# A minibinder interface on a TfoX C-terminal domain

A tryptophan marked the binding site on the target, a TfoX C-terminal domain-containing protein from Alphaproteobacteria. Beside it lay nonpolar helical surface, bordered by basic residues and a histidine-bearing loop. The starting binder had 64 residues, arranged as two helices joined by a loop. All structures and binding outcomes described here were predicted by computer rather than measured.

Target sequence: MPSPVSTIRNLGPAMEAAFARVDINSAEELRDLGADAAYARLLENGQRPHFIGYYVIVMGLQGRPWNDCKGEEKKALRKRFDALKAAHMDVGLSELEKILDEIGVRR

Starting binder: MSEREEEALEEFIEAFEMFMDLFKEFLEDFLSNEEEDEADIELYMQILANMFQQMMEEFLEFLQ

Structure prediction before any mutation:
């Protein structure tokens, strides 16, 4: 039997429901995707980007309590979160740039 | 206060400071963004409550 998402450390019923809306219905599926891909799906589905949401997913998938992440590690997670947030906001521009490349407009 | 109790309190205070930093960062983002909906609010309130609960459980375990 697949394990519920809420069996992952730091993750509860509300996060489980959020992942269910994007067809991530088991801890195994979430672990296979990894934190960055899973969080990106939540953003694509309309969840507002907040660092704390990304943070608990990353720590949970590592099997670590949320308060283990300190100093430079937390800063690195913030940078990863900011990159995901920026990529989500720029998806429309990225698709336009791809089209311009295809019709021979360089740069 | 016993040595064990002092250690437990120090760990709790450190965790509480980390919690408050994360909570402050969340509130700053939340207050600057007027596009939040009720489902997202419920999610983040649960996340924050779970984090605080885990911190309290760790504190009580240190005392035992």

Each mutant was compared with the parent sequence, the best design up to that point. Substituted residues always belonged to the binder, and the partners they touched to the target.

## The binder's two helices

The first mutant carried lysine in place of Glu10, a helix 1 residue with no persistent target contact. Predicted binding was unchanged, and the parent sequence was kept. Lysine found no partner either, which probably explained the tolerance of a reversed charge.

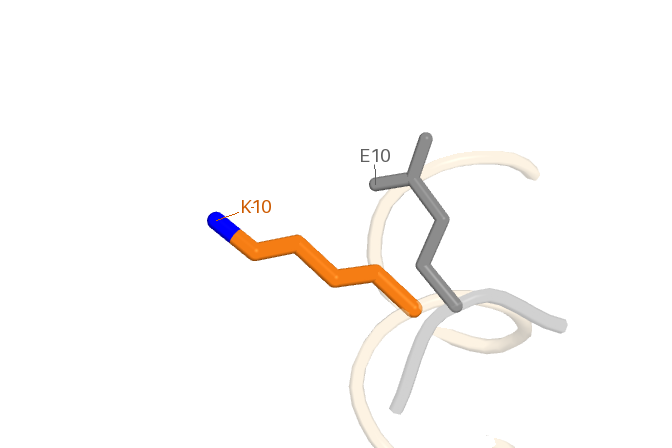
Lysine in place of Glu10, with the old side chain gray and the new one orange; target residues, blue in close-ups, are too distant to appear. Each close-up shows one of several predicted models, with close polar atoms joined by dashes; a bond that most other predictions lack is treated as absent in the text.

Aspartate was next put in place of Leu22, which packed from helix 1 against Phe51, Tyr55 and Trp66. The result was a predicted gain, and this mutant became the parent sequence. Asp22 lay against Ile52 and Tyr55, hydrogen-bonded to Tyr55 and formed a salt bridge with Lys74. These polar partners likely repaid the cost of placing a charge beside nonpolar surface.

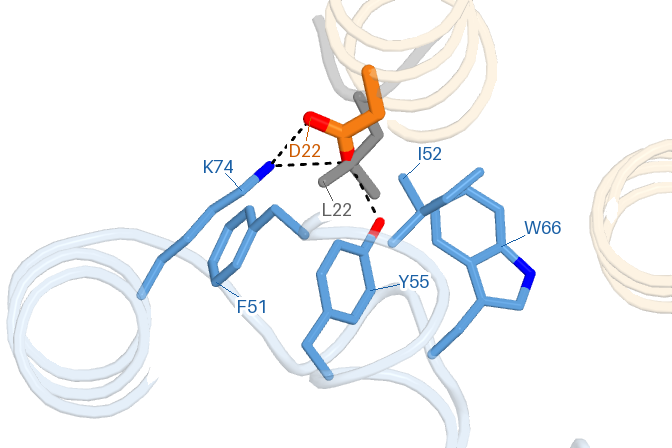
Aspartate in place of Leu22, with the target's Phe51, Ile52, Tyr55, Trp66 and Lys74.

In helix 2, lysine was tested in place of Met51, which packed on Val56 and Trp66 and hydrogen-bonded to the latter through its backbone. The substitution was predicted to destabilize the complex severely. No reliable binding arrangement emerged, perhaps because the lysine charge would have been buried without a partner.

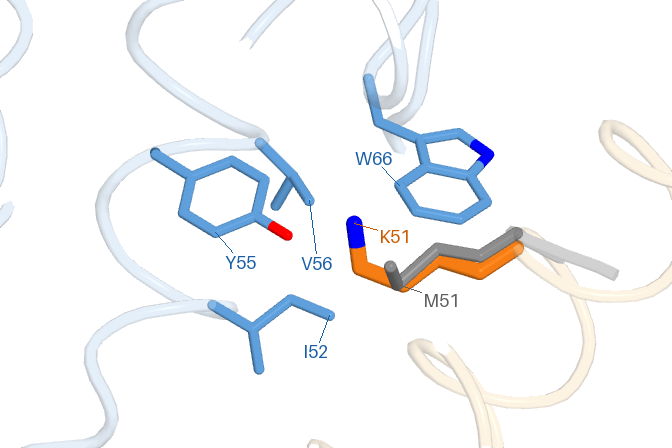
Lysine in place of Met51, with the target's Ile52, Tyr55, Val56 and Trp66.

Another mutant had leucine in place of Tyr44, a helix 2 residue that hydrogen-bonded to Gln47 and packed against Gln47, His50, Ile52 and Gly53. A large predicted loss followed. Leucine retained only the His50 contact, apparently lacking the reach of the ring and its hydroxyl.

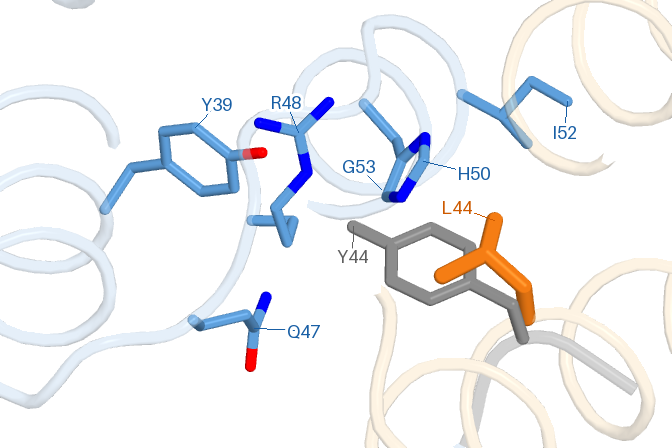
Leucine in place of Tyr44, with target residues including Gln47, His50, Ile52 and Gly53.

The neighboring Leu43 rested on the target's Ala14 and Met15. With glycine in place of Leu43, predicted binding was greatly reduced. Glycine only grazed Ala14, so the substitution probably uncovered a nonpolar patch and may also have loosened helix 2.

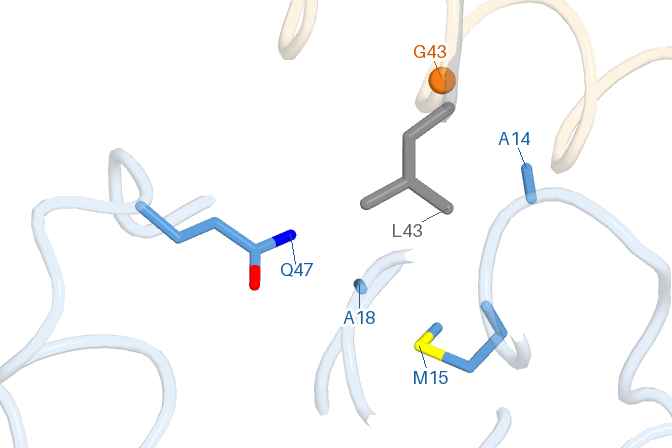
Glycine in place of Leu43, with the target's Ala14, Met15, Ala18 and Gln47.

## The polar margins and the target's His50 loop

One mutant combined phenylalanine in place of Asp22 with glutamine in place of Glu36. Asp22 had engaged Ile52, Tyr55 and Lys74, while Glu36, in the binder's loop, touched Arg48 and hydrogen-bonded to His50. The pair produced a predicted loss. Phe22 packed broadly on Phe51, Ile52, Tyr55, Trp66 and Lys74 but made no polar bonds, and Gln36 had no lasting contact. Either substitution could have been responsible.

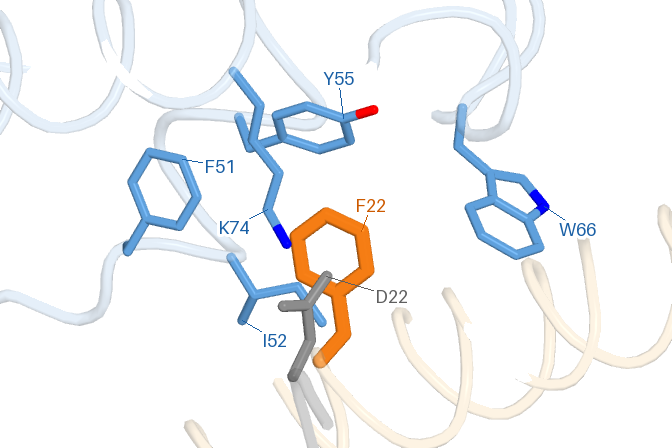
Phenylalanine in place of Asp22, with the target's Phe51, Ile52, Tyr55, Trp66 and Lys74.

Phenylalanine in place of Glu36 was then paired with glutamate in place of Gln54. The old loop residue contacted Arg48 and His50; Gln54, in helix 2, hydrogen-bonded to Asn10 and Trp66 and packed on Pro65 and Trp66. Predicted binding was improved, and both substitutions entered the parent sequence. Phe36 lay against Arg48, Glu54 bonded to the Asn10 backbone, and the binder's Asp29 acquired a hydrogen bond to His50. Aromatic rings pair well with arginine, and extra negative charge may have suited the basic site, but neither contribution was isolated.

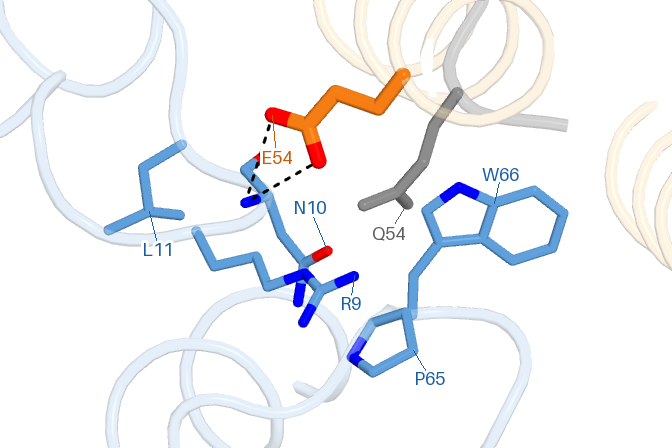
Glutamate in place of Gln54, with the target's Arg9, Asn10, Leu11, Pro65 and Trp66.

In this parent sequence, Tyr44 hydrogen-bonded to the target's loop at Arg48 and His50 and packed on His50. Threonine in place of Tyr44 was predicted to destabilize the complex. It scarcely reached His50 and Ile52. Together with the leucine mutant, this suggested that neither nonpolar bulk nor a hydroxyl on a short side chain could replace tyrosine.

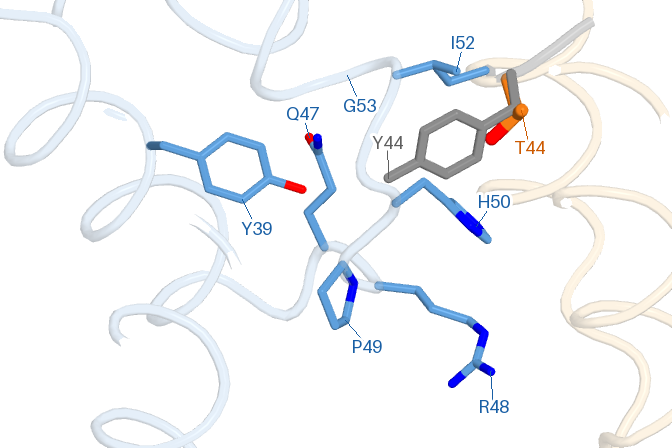
Threonine in place of Tyr44, with target residues including Arg48, His50 and Ile52.

Asparagine was introduced in place of Asp29, the helix 1 residue that packed against His50 and hydrogen-bonded to it. Predicted binding was reduced. Asn29 kept the packing but not the bond, plausibly because an amide is a weaker acceptor than a carboxylate.

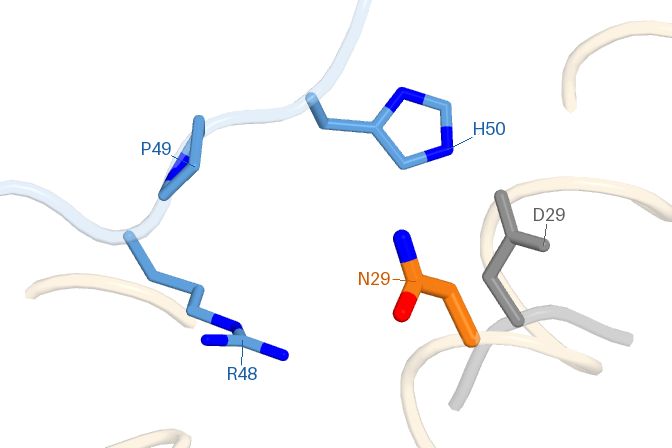
Asparagine in place of Asp29, with the target's Arg48, Pro49 and His50.

Phe26, one helical turn away, also leaned on His50. Threonine in place of Phe26 left predicted binding essentially the same, and the parent sequence was retained. The smaller residue still touched His50, so a ring seemed unnecessary here.

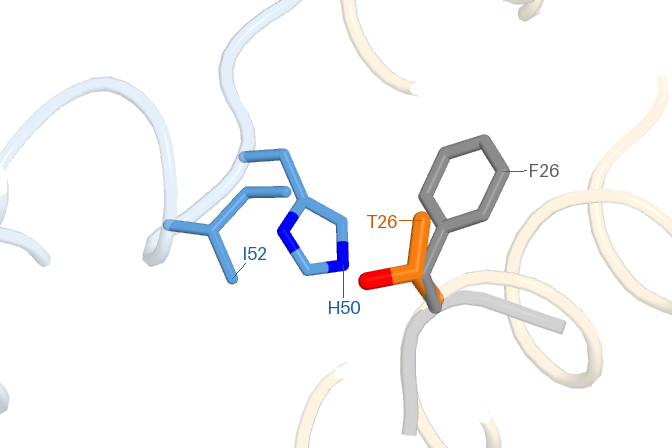
Threonine in place of Phe26, with the target's His50 and Ile52.

The next mutant had aspartate in place of Phe36, which packed on Arg48, and threonine in place of Glu58, which formed a salt bridge from helix 2 to Arg9. Together they gave a predicted loss. Asp36 made a salt bridge with Arg48, but the binder's Asp40 lost its own, and Thr58 had no regular partner. The new bridge may merely have replaced an existing one, although the two substitutions could not be separated.

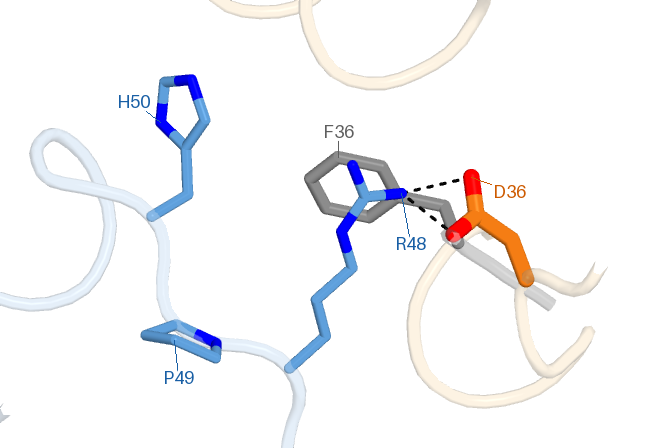
Aspartate in place of Phe36, with the target's Arg48, Pro49 and His50.

## The central helical surface

Threonine in place of Asp22 was combined with proline in place of Met55. Asp22 had bonded to Tyr55 and Lys74, and Met55 had packed from helix 2 against Trp66. Predicted binding was sharply reduced. Thr22 only brushed Ile52, Tyr55 and Trp66, and Pro55 hardly met Trp66. The missing polar bonds, distortion of the helix by proline, or both could have accounted for this.

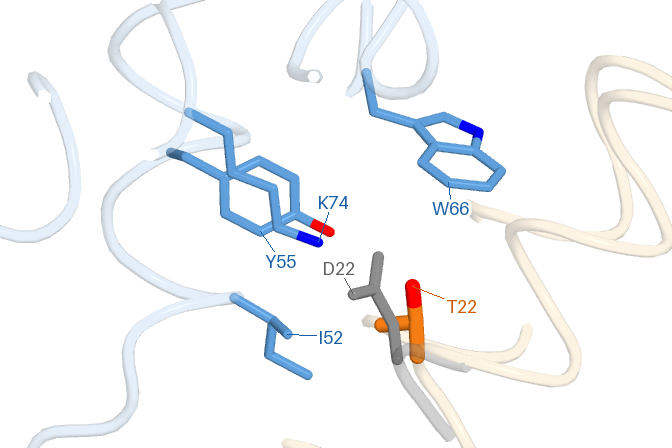
Threonine in place of Asp22, with the target's Ile52, Tyr55, Trp66 and Lys74.

Valine was tested in place of Ile47, a helix 2 residue in contact with the target's Met15. This was predicted to destabilize the complex. Val47 touched Val56 instead, suggesting that the shorter side chain no longer reached across to Met15.

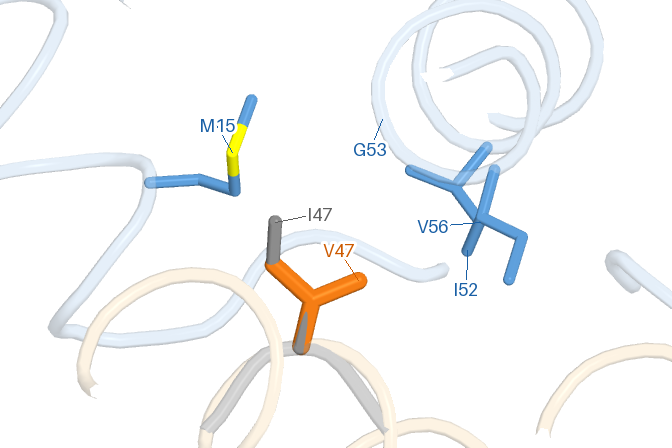
Valine in place of Ile47, with the target's Met15, Ile52, Gly53 and Val56.

## The binder's loop and the outer contacts

Glu35, in the binder's loop, hydrogen-bonded through its backbone to Arg48. Glycine in place of Glu35 caused a large predicted loss, and the binder could not be placed with confidence. Glycine can still make backbone bonds, so that contact alone did not explain the result.

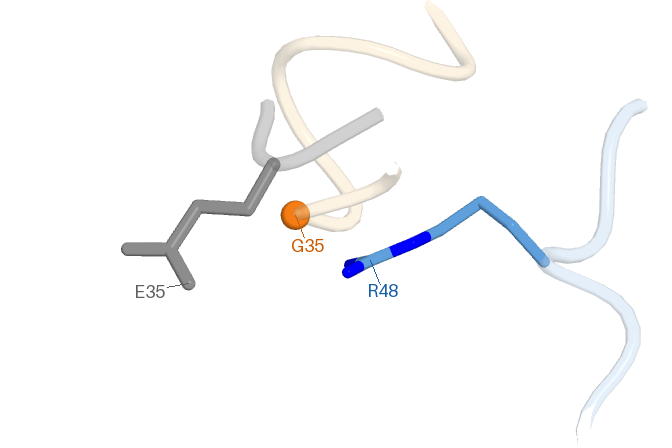
Glycine in place of Glu35, overlaid on the parent sequence's pose, with the target's Arg48.

Leucine in place of Glu35 altered the same Arg48-bonded position. Predicted binding was greatly reduced here too. Leu35 made only marginal contact with Arg48, and the binder's Phe36–Arg48 packing and Asp29–His50 hydrogen bond disappeared. Since neither replacement was charged, glutamate may have helped to position the loop near the arginine.

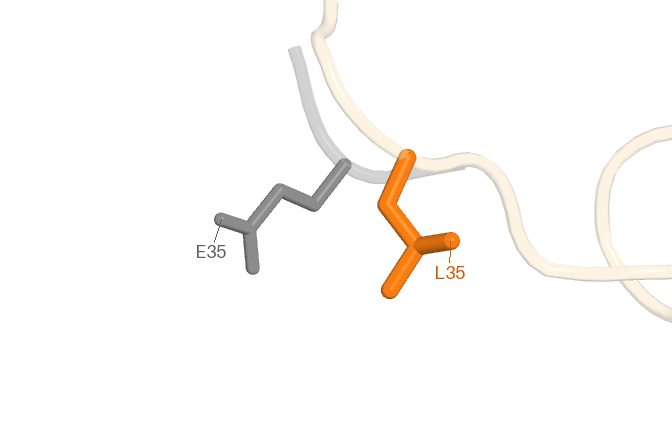
Leucine in place of Glu35, with the old binder overlaid on the new pose and no target residue near enough to draw.

Phenylalanine was put in place of Leu43, which now packed on Ala14 and Gln47. The substitution was predicted to stabilize the complex and joined the parent sequence. Phe43 kept those partners and added the target's Met15 and Ala18. The small alanines probably left room for a ring, and better coverage of this patch would also fit the opposite result with glycine.

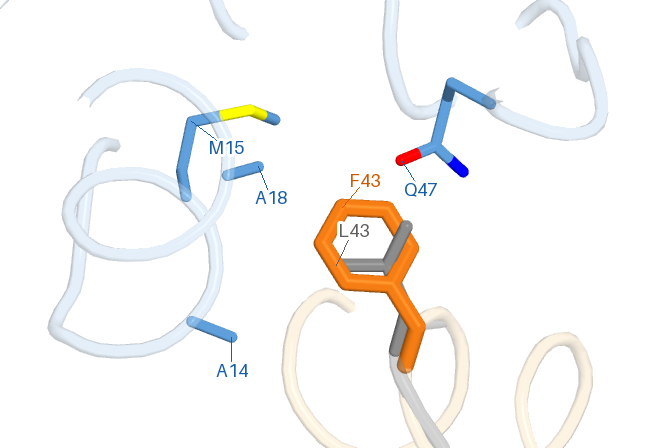
Phenylalanine in place of Leu43, with the target's Ala14, Met15, Ala18 and Gln47.

Glycine in place of Glu35 was examined in this new background, where the glutamate packed on Arg48 and formed a salt bridge with it as well as the backbone bond. The predicted loss was again large, with no dependable pose. This supported a role for the acidic side chain.

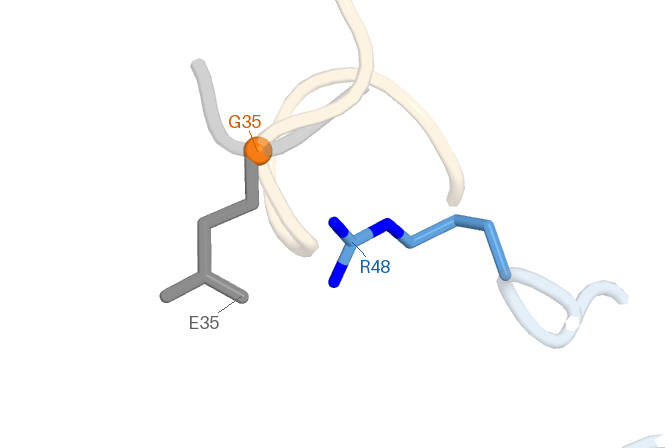
Glycine in place of Glu35, overlaid on the Phe43 parent sequence's pose, with the target's Arg48.

Serine was tested in place of Glu14, a helix 1 residue that had touched Lys70 in the starting design but no longer had a consistent partner. Predicted binding was unchanged, and the substitution was not kept. Serine likewise stayed clear of the target.

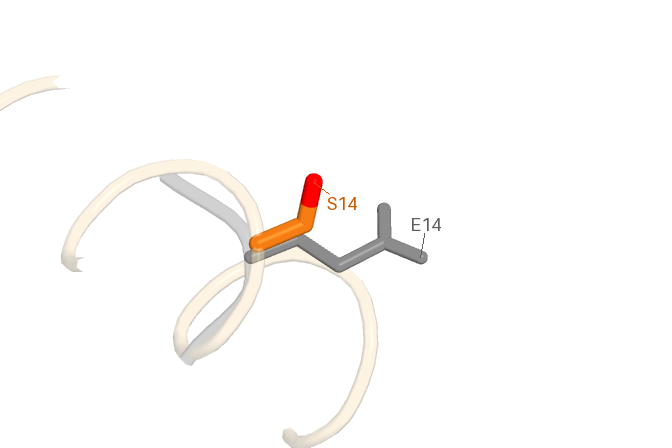
Serine in place of Glu14, with no target residue near enough to draw.

## Requirements of the site

The best design carried Asp22, Phe36, Phe43 and Glu54. Its interface was modelled with confidence, and it showed a large predicted gain over the starting binder.

Final binder: MSEREEEALEEFIEAFEMFMDDFKEFLEDFLSNEEFDEADIEFYMQILANMFQEMMEEFLEFLQ

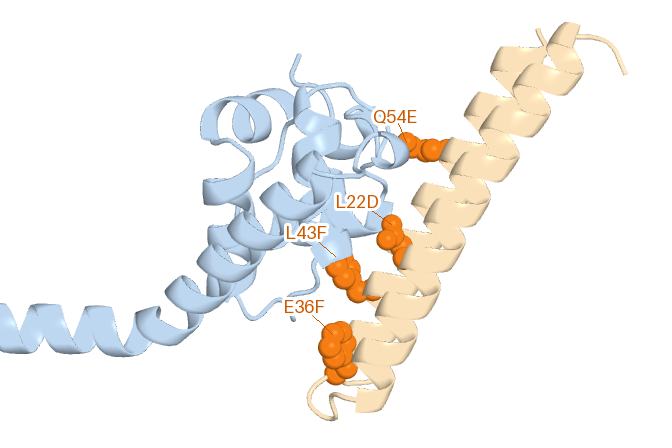
The final complex, with the target pale blue, the binder pale orange and the side chains that differ from the start as orange spheres.

The predictions favored nonpolar packing flanked by well-placed acids. On the binder's helix 2, this meant a large hydrophobic residue at 43 over the target's Ala14, Met15 and Ala18, isoleucine at 47 against Met15, and methionine at 51 against Val56 and Trp66. Tyrosine at 44 was preferred for reaching the target's Arg48–His50 loop. Carboxylates were favored at binder positions 22, facing Tyr55 and Lys74; 29, facing His50; and 35, facing Arg48. The binder's Phe36, Glu54, Met55 and Glu58 were supported only by paired substitutions.

The predictions argued against smaller side chains at binder positions 43, 44 and 47, lysine at 51, and removal of the charge at 29 or 35; proline within helix 2 was also suspect. Positions 10, 14 and 26 tolerated the substitutions tested.